The binder covers a largely hydrophobic stretch of an ADP-ribosylation factor from Unionidae, the freshwater mussels. This surface runs from the target's N-terminal segment, across the face of a β-sheet, to a helix and the loop that follows it. The binder is a nanobody, and every structure and binding effect described here is computed rather than measured.

The target sequence: MGVTCSSKAAISVSTTKLILLGAKGSGKTRLLYSWLLGVSSLVDTISTESFNVEPVQTPDGINLLVWDISGDPSYRTKRRQFFHGTEGIVYIIDTSDPALMQEAKEDLVTILRDRDLLKVPLLLIANTRSSQGALDDYRLKKELNLKSVLRERRWDTVTIAAFDQKEVDTSLEKLQNLLKSTWVA

The starting nanobody: QVQLVESGGGLVQAGGSLRLSCAASGFTSNKYHVHWYRQAPGKEREWVAAIISDGGYTHYADSVKGRFTISRDNAKNTVYLQMNSLKPEDTAVYYCNVFYVDPDYTLLVYWGQGTQVTVSS

A model of the two together, with the target as the first chain:
Amino acid sequence: MGVTCSSKAAISVSTTKLILLGAKGSGKTRLLYSWLLGVSSLVDTISTESFNVEPVQTPDGINLLVWDISGDPSYRTKRRQFFHGTEGIVYIIDTSDPALMQEAKEDLVTILRDRDLLKVPLLLIANTRSSQGALDDYRLKKELNLKSVLRERRWDTVTIAAFDQKEVDTSLEKLQNLLKSTWVA
Amino acid sequence: QVQLVESGGGLVQAGGSLRLSCAASGFTSNKYHVHWYRQAPGKEREWVAAIISDGGYTHYADSVKGRFTISRDNAKNTVYLQMNSLKPEDTAVYYCNVFYVDPDYTLLVYWGQGTQVTVSS
């Protein structure tokens, strides 16, 4: 049945499934709502006990269905149930603590070798406390040393310092470009 | 049956105020985010404001910041747009819009029919 945007009848919209991962406290949920509302303001009371699913529209009009999956270590055995059909991975890392960087490296290796996530494009987001983000992209690539795991995968990185709005906007632009690079007309 | 019904539009003098309502019915939960858009004659539809389901986040287009306030009353399933210090360039049809993820994780998009706001000088 044909519908228009001004119709009260629902329009079922094609979506691209994205999983959003990162340790508890990484800024994962703040990123999600920054994309959804176009602001980088924080809502302190939003927490992810198990998962959230939110619609996000990219600048070019791609409708993402973003699965924000708990970063609590106790939930890691339950994440695989959300992996099937995933078309993009976003992993956000709090880069302020070397132990958190090592934990993220180990988690990324596990995730990227999962049979349901093979060859799925990856956006790595470095969440920093500083506005010196450009250098953090280079250091992130060196510190994670993920070449072997990423060799046959489309991926990109972006640094977000204090949830600067331009950097948040850039993350969504890079994500849509990664997703488009896997589509053949 | 889901419906979005805008109301509260009208003719107002520049500097005046109006309060728009978007009454939502037929949703099985209040877990939906609401956006306001507007469209002036001969112009593209533009985004105005948004509020998330629990009311904790709001966001505004630069052209309306400080003059418009979005709020919601989940007990009444109604979202409001309080428009103060209105200018002739605010003249437009105002639409509410909902992107809803249903329990089967299907994305459904709803638009209201719009309410006319006219600001005279």
């Amino acid at each position: 049945m044909g519908v228009t945007c001004s119709s009260k009848a629902a329009i079922s919209v094609s979506t691209t499934k994205l999983i959003l991962l990162g340790a508890k406290g990484s800024g994962k949920t703040r990123l999600l709502y920054s994309w959804l509302l176009g602001v980088s303001s924080l809502v302190d009371t939003i927490s992810t006990e198990s998962f959230n699913v939110e619609p996000v529209q990219t600048p070019d009009g791609i409708n993402l269905l973003v699965w924000d999956i708990s970063g609590d270590p106790s939930y890691r055995t339950k994440r695989r149930q959300f992996f099937h059909g995933t078309e993009g991975i976003v992993y956000i890392i709090d880069t302020s603590d070397p132990a958190l960087m090592q934990e993220a490296k180990e988690d990324l290796v596990t995730i990227l070798r999962d049979r349901d996530l093979l060859k799925v494009p990856l956006l790595l987001i470095a969440n920093t406390r500083s506005s010196q983000g450009a250098l953090d992209d280079y250091r992130l690539k060196k510190e994670l040393n993920l070449k072997s795991v990423l060799r046959e995968r489309r991926w990109d990185t972006v640094t977000i310092a204090a949830f600067d709005q331009k950097e948040v906007d850039t993350s969504l632009e890079k994500l849509q470009n990664l997703l488009k690079s896997t589509w053949v007309a | 049956q889901v419906q979005l019904v805008e109301s509260g539009g009208g003719l107002v003098q520049a500097g005046g105020s109006l309060r728009l309502s978007c009454a939502a019915s037929g949703f099985t939960s209040n877990k939906y985010h609401v956006h306001w858009y507007r469209q002036a004659p001969g112009k593209e539809r533009e985004w105005v404001a948004a509020i998330i389901s629990d009311g904790g986040y709001t966001h505004y287009a630069d052209s309306v910041k400080g003059r418009f306030t979005i709020s919601r009353d989940n007990a009444k399933n109604t979202v409001y747009l309080q428009m103060n210090s209105l200018k002739p360039e605010d003249t437009a049809v105002y639409y509410c819009n909902v992107f809803y993820v249903d329990p089967d994780y299907t994305l459904l998009v709803y638009w209201g029919q719009g309410t006319q706001v006219t600001v005279s000088s």

Residues are numbered sequentially along each chain, without an antibody numbering scheme. At the outset, the nanobody's CDR3 loop lies along the target's N-terminal segment, forming backbone hydrogen bonds with Ile11 and Val13, and reaches over the sheet. His33 in CDR1 hydrogen-bonds to the target's Glu54, while CDR2 sits by the helix. Each step makes substitutions in the best design so far, which we call the template.

## The end of CDR3

What is the predicted effect of Tyr110Ile on binding? Strongly negative. The binder's Tyr110 rests against the target's Ala10, and with isoleucine there the complex has no reliable arrangement. Losing the broad ring may leave this end of the loop with too little support.

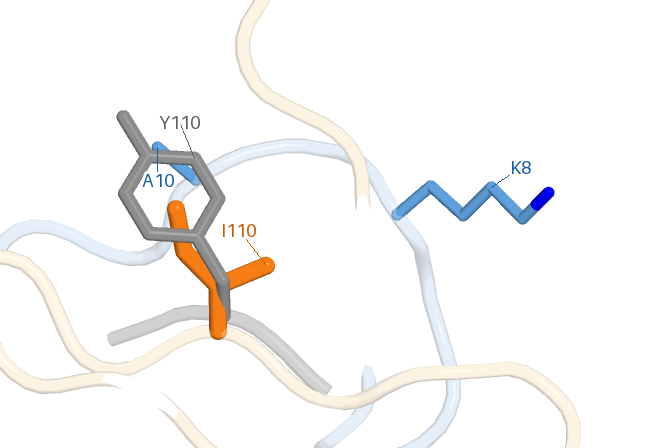
Tyr110Ile laid onto the earlier pose near the target's Lys8 and Ala10, with the old side chain gray, the new one orange and target residues blue. The close-ups each come from a single predicted structure, whose polar contacts are dashed; only those that persist from model to model count as bonds in the text.

## Both ends of CDR3

Would Phe99Trp + Tyr110Ile bind more weakly than the template, or more strongly? More strongly, the prediction says. The binder's Phe99 only grazes the target's Pro55, Gln57 and Asn63, whereas the larger tryptophan settles against Pro55 and Gln57. Ile110 keeps the contact with Ala10, and the binder's Ile52 now reaches the target's Tyr33.

Since Tyr110Ile alone fares badly, tryptophan makes the difference here, perhaps by bridging a gap to the sheet. Whether the isoleucine adds anything is unknown. Both substitutions enter the template.

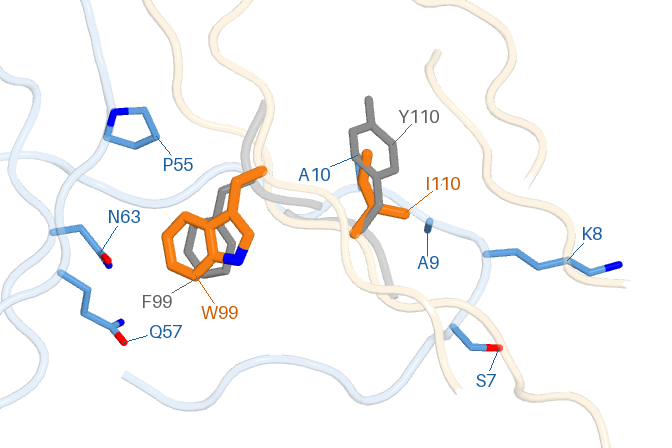
Phe99Trp + Tyr110Ile with the target's Ala10, Pro55, Gln57 and Asn63.

## Positions 57 and 99

In which direction does Tyr57Trp + Trp99Gln push predicted binding? Sharply downward. In the template, the binder's Tyr57 touches the target's Asp44 and hydrogen-bonds to its backbone, while Trp99 covers Pro55 and Gln57. The variant finds no dependable pose. Tryptophan at 57 adds bulk and glutamine at 99 removes a large nonpolar face, so either could be responsible.

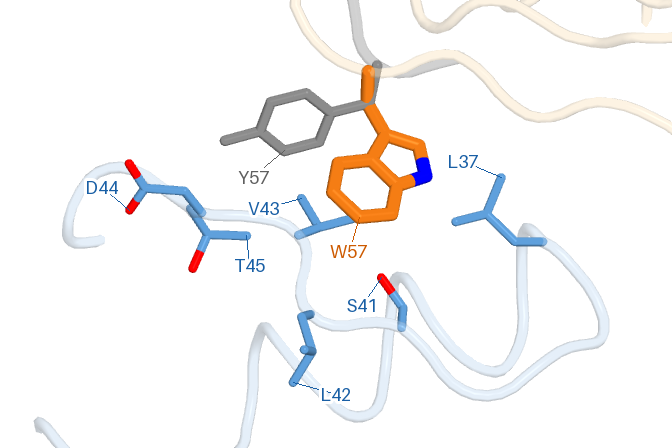
Tyr57Trp laid onto the earlier pose beside the target's Leu37, Leu42, Val43 and Asp44.

## Two neighboring leucines

Gain, loss or no change from Leu107Tyr + Leu108Ala? A large predicted loss. The binder's Leu107 makes a backbone hydrogen bond with the target's Val13 and nestles among Val13, Thr15, Pro55 and Asn63. Leu108 lies against Ala10 and Ser12. With one enlarged and the other trimmed, the binder's placement becomes uncertain, and this pair cannot tell us which change matters more.

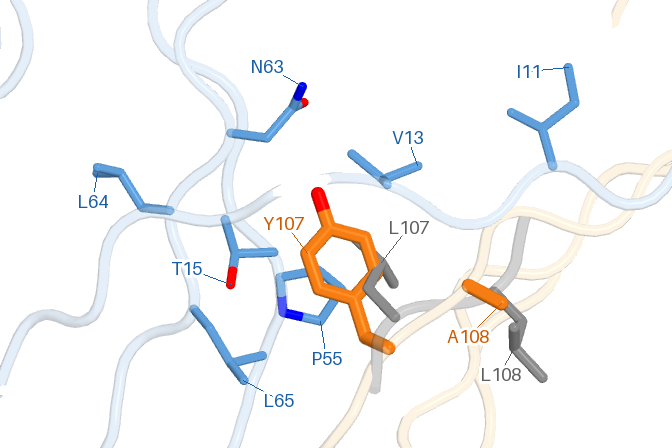
Leu107Tyr + Leu108Ala near the target's Val13, Thr15, Pro55 and Asn63.

## Moving a ring along CDR3

Is any binding benefit expected from Tyr105Ile + Val109Phe? None; the pair is a serious liability. The binder's Tyr105 lies against the target's Val53 and Trp67, while Val109 touches Val13 and pairs its backbone with Ile11. The variant yields no convincing complex. Isoleucine may be a poor substitute for a ring beside Trp67, or phenylalanine may disturb the backbone pairing.

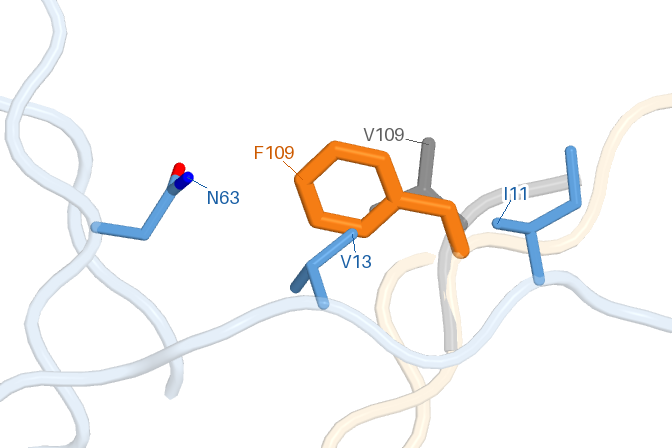
Val109Phe with the target's Ile11, Val13 and Asn63.

## Revisiting 99 and 110

What does Trp99His + Ile110Leu do to modelled binding? It hurts, badly. The nanobody adopts a different pose, in which His99 touches and hydrogen-bonds to the target's Tyr33, in place of tryptophan's contacts with Pro55 and Gln57. Leu110 has no lasting contact, where isoleucine met Ala10. The new hydrogen bond apparently cannot make up for the lost arrangement.

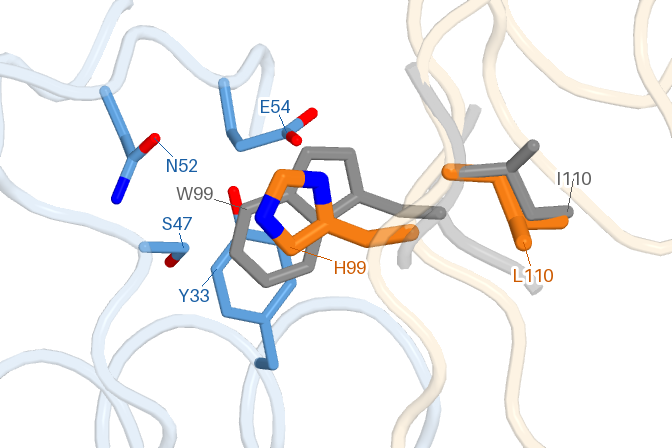
Trp99His + Ile110Leu, with the old binder laid onto the new pose, near the target's Tyr33, Asn52 and Glu54.

## One more carbon at 101

Would Val101Ile make a weaker binder or a stronger one? Weaker, most likely, by the computation. The binder's Val101 sits against the target's Pro55 and Leu65. Isoleucine keeps these partners and adds Val53 and Glu54, so the contacts alone don't explain the decline. Possibly valine already fills the space, and the extra carbon crowds it.

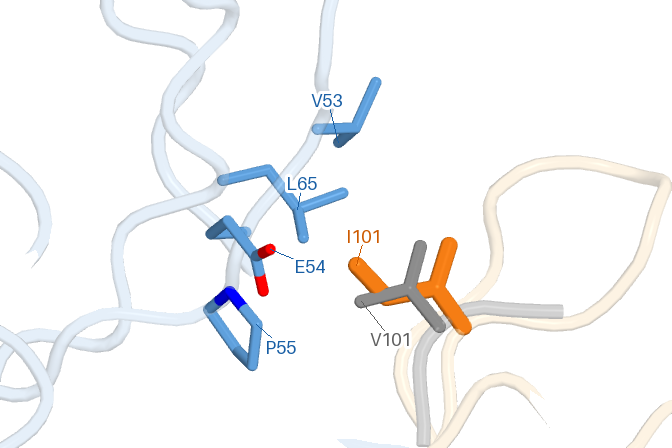
Val101Ile with the target's Val53, Glu54, Pro55 and Leu65.

## Positions 107 and 110

Which way does Leu107Gln + Ile110Val move predicted binding? Steeply down. Glutamine brings a polar amide to the spot where the binder's leucine meets the target's Val13 and Pro55, and valine shortens the side chain facing Ala10. No trustworthy pose emerges. Both substitutions remove nonpolar surface, and their effects cannot be separated here.

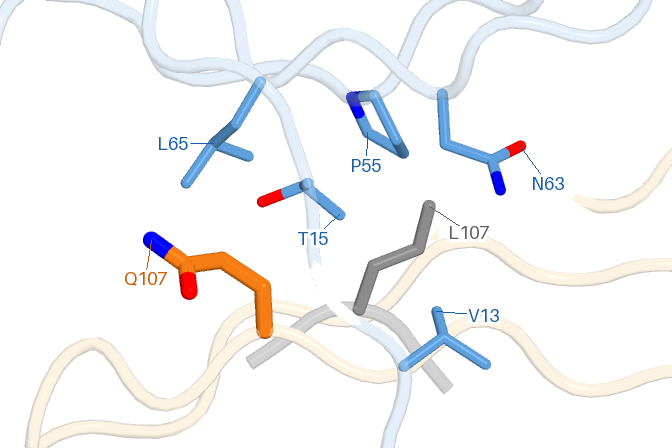
Leu107Gln near the target's Val13, Thr15, Pro55 and Asn63.

## An amide at 107

Does Leu107Asn bring a gain, a loss or no change? A heavy loss in the prediction, again without a settled pose. This time the binder's position 107 changes alone. Asparagine is roughly leucine's shape but polar, which suggests that the site between the target's Val13 and Pro55 needs hydrophobic character as well as fit.

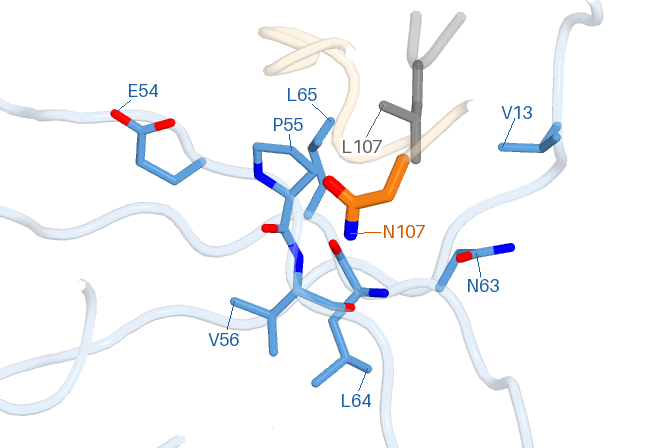
Leu107Asn laid onto the earlier pose near the target's Val13, Pro55, Asn63 and Leu65.

## CDR2 at the helix's end

Any binding benefit from Tyr57Leu + His59Lys? Yes, a predicted benefit. The binder's position 57 gives up its hydrogen bond to the target's Asp44 and makes a nonpolar contact with Leu37 instead. His59 only brushes Leu37, but lysine touches Gly38 and hydrogen-bonds to the backbone of Leu37, Gly38 and Val39.

The end of a helix exposes backbone carbonyls, which are natural partners for lysine's positive tip. That may contribute, although neither substitution is tested alone. Both are carried forward.

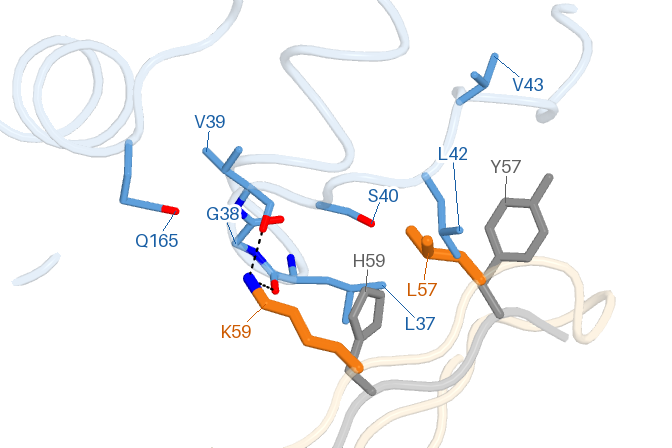
Tyr57Leu + His59Lys with the target's Leu37, Gly38, Val39 and Leu42.

## A side chain at 55

What is the computed effect of Gly55Lys? Positive. The binder's glycine has no steady contact, whereas lysine lays its hydrocarbon stem against the target's Tyr33 and Ile46 and hydrogen-bonds to Asn52. It probably helps by serving both nonpolar and polar partners on previously unused surface.

Nearby, the binder's His33 gains contact with the target's Pro55, and Ile52 with Leu36. There are apparent costs too: the binder's Asp54 comes close to the like-charged target Glu54, and Lys59 loses its bond to Val39. This variant becomes the template.

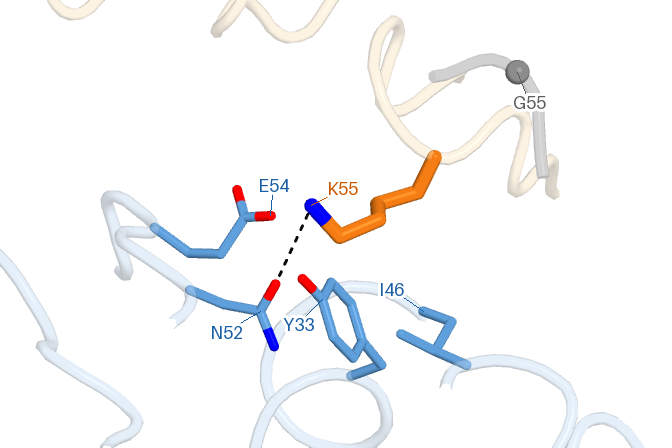
Gly55Lys, with the old binder laid onto the new pose, beside the target's Tyr33, Ile46, Asn52 and Glu54.

## Revisiting 105 and 109

Should Tyr105Leu + Val109Thr bind more weakly or more strongly? Far more weakly, according to the prediction. The binder's Leu105 still meets the target's Trp67 but loses Val53. Thr109 keeps valine's backbone bond to Ile11 and its contact with Val13, which Trp99 now touches too.

The contact changes are modest for so large a drop. Losing the ring at 105 may matter, as may placing a hydroxyl beside the nonpolar Val13.

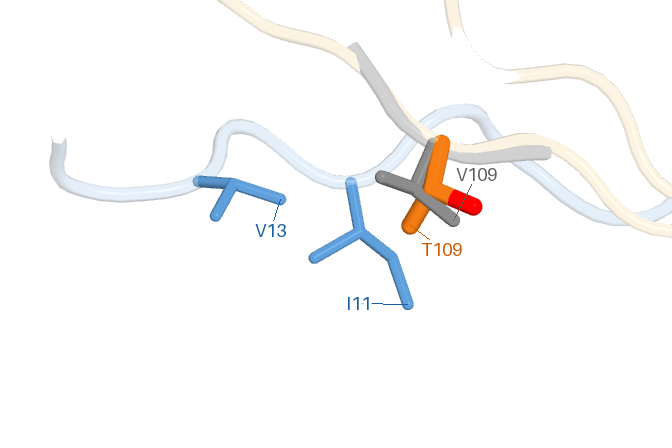
Val109Thr with the target's Ile11 and Val13.

## A pair of arginines

Where does Lys59Arg + Leu108Arg send modelled binding? Downward. The binder's Arg59 reproduces lysine's contact and backbone hydrogen bond with the target's Leu37. Arg108 turns leucine's contact with Ser12 into a hydrogen bond and reaches Ala10, and Trp99 picks up Val13. However, the binder's Val101 loses Pro55 and Leu65, so the new contacts may come at the expense of CDR3's seating on the sheet.

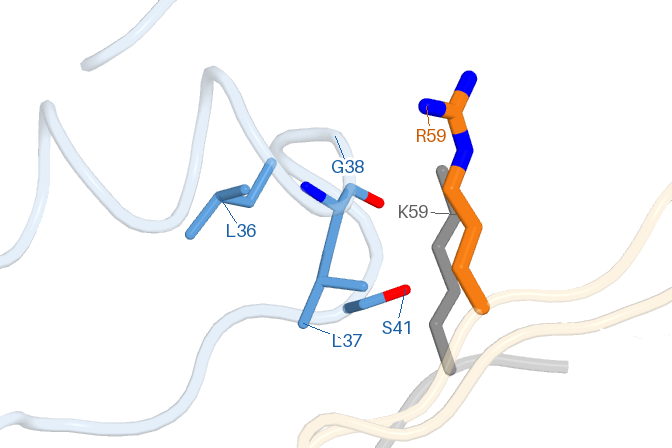
Lys59Arg near the target's Leu36, Leu37, Gly38 and Ser41.

## Positions 52 and 59

Gain or loss from Ile52Val + Lys59Arg? A predicted loss. The binder's Ile52 spans the target's Tyr33, Leu36 and Leu37, while the shorter valine reaches only Leu37. Arg59 holds on to Leu37 and adds a hydrogen bond to Ser40, and Trp99 touches Pro55. Thinner packing against the helix is a plausible cause, but arginine appears in both of the last two variants and could share the blame.

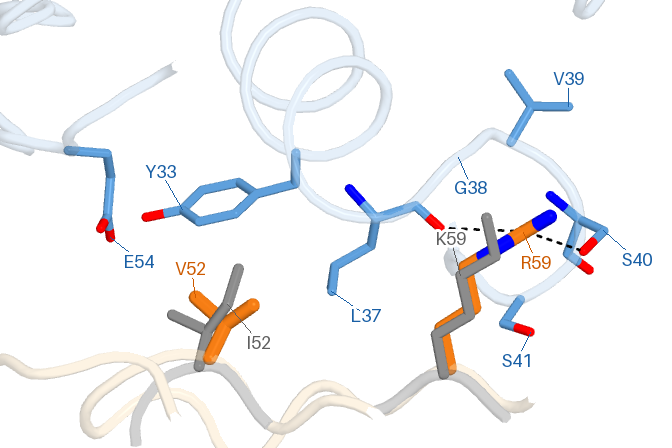
Ile52Val + Lys59Arg with the target's Tyr33, Leu37, Gly38 and Ser40.

## A ring at 107

Is there a predicted benefit from Leu107Tyr by itself? No, it is a major liability. The binder's tyrosine retains the backbone bond to the target's Val13 and the contacts with Val13, Thr15 and Pro55, while Trp99 gains Pro55. These contacts don't account for the drop. Taken with the amide variants, the result suggests that this site prefers a compact, fully nonpolar side chain.

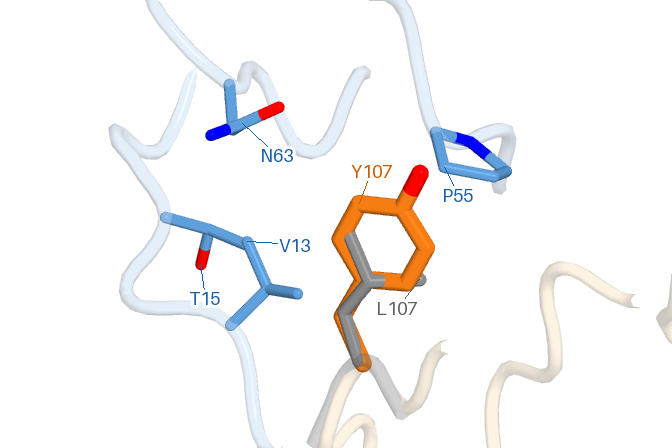
Leu107Tyr with the target's Val13, Thr15, Pro55 and Asn63.

## What this target wants

The best design is the template reached with Gly55Lys, carrying Gly55Lys + Tyr57Leu + His59Lys + Phe99Trp + Tyr110Ile. It is predicted to bind far better than the starting nanobody, with a confidently modelled interface.

Its sequence: QVQLVESGGGLVQAGGSLRLSCAASGFTSNKYHVHWYRQAPGKEREWVAAIISDKGLTKYADSVKGRFTISRDNAKNTVYLQMNSLKPEDTAVYYCNVWYVDPDYTLLVIWGQGTQVTVSS

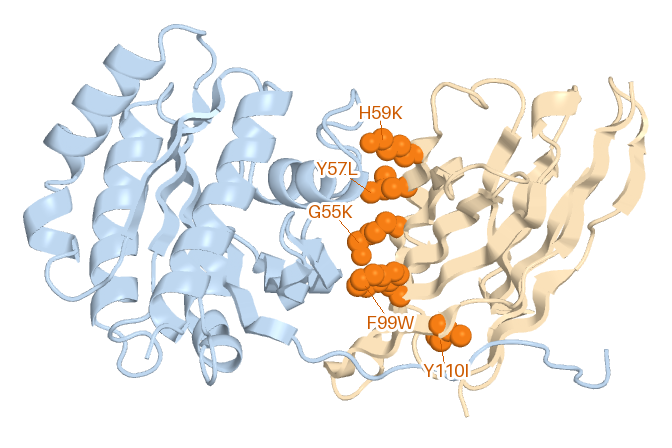
The whole final complex, with the target pale blue, the binder pale orange and the side chains that differ from the start as orange spheres.

Along the target's N-terminal segment and sheet, the predictions favor a CDR3 that pairs its backbone with Ile11 and Val13 and presents closely fitting hydrophobic side chains. The clearest preferences are leucine at binder position 107, between the target's Val13 and Pro55, and valine at 101, against Pro55 and Leu65. The binder's Tyr105, Leu108 and Val109 also look worth keeping, though they are only ever changed in pairs. Tryptophan is favored at 99 when 110 is isoleucine, even though it has no steady target contact in the final model.

Around the helix, the predictions favor nonpolar binder residues, Ile52 and Leu57, against the target's Tyr33 and Leu37. Long hydrogen-bond donors flank them, with Lys55 reaching the target's Asn52 and Lys59 the backbone of Leu37. The binder's His33 keeps its hydrogen bond to the target's Glu54.

The predictions argue against an amide or a tyrosine at binder position 107, extra bulk at 101 and, less certainly, smaller side chains at 52, 99 and 105 or arginine at 59. Added contacts are not enough on this surface, since several variants gain them and are still expected to bind more weakly.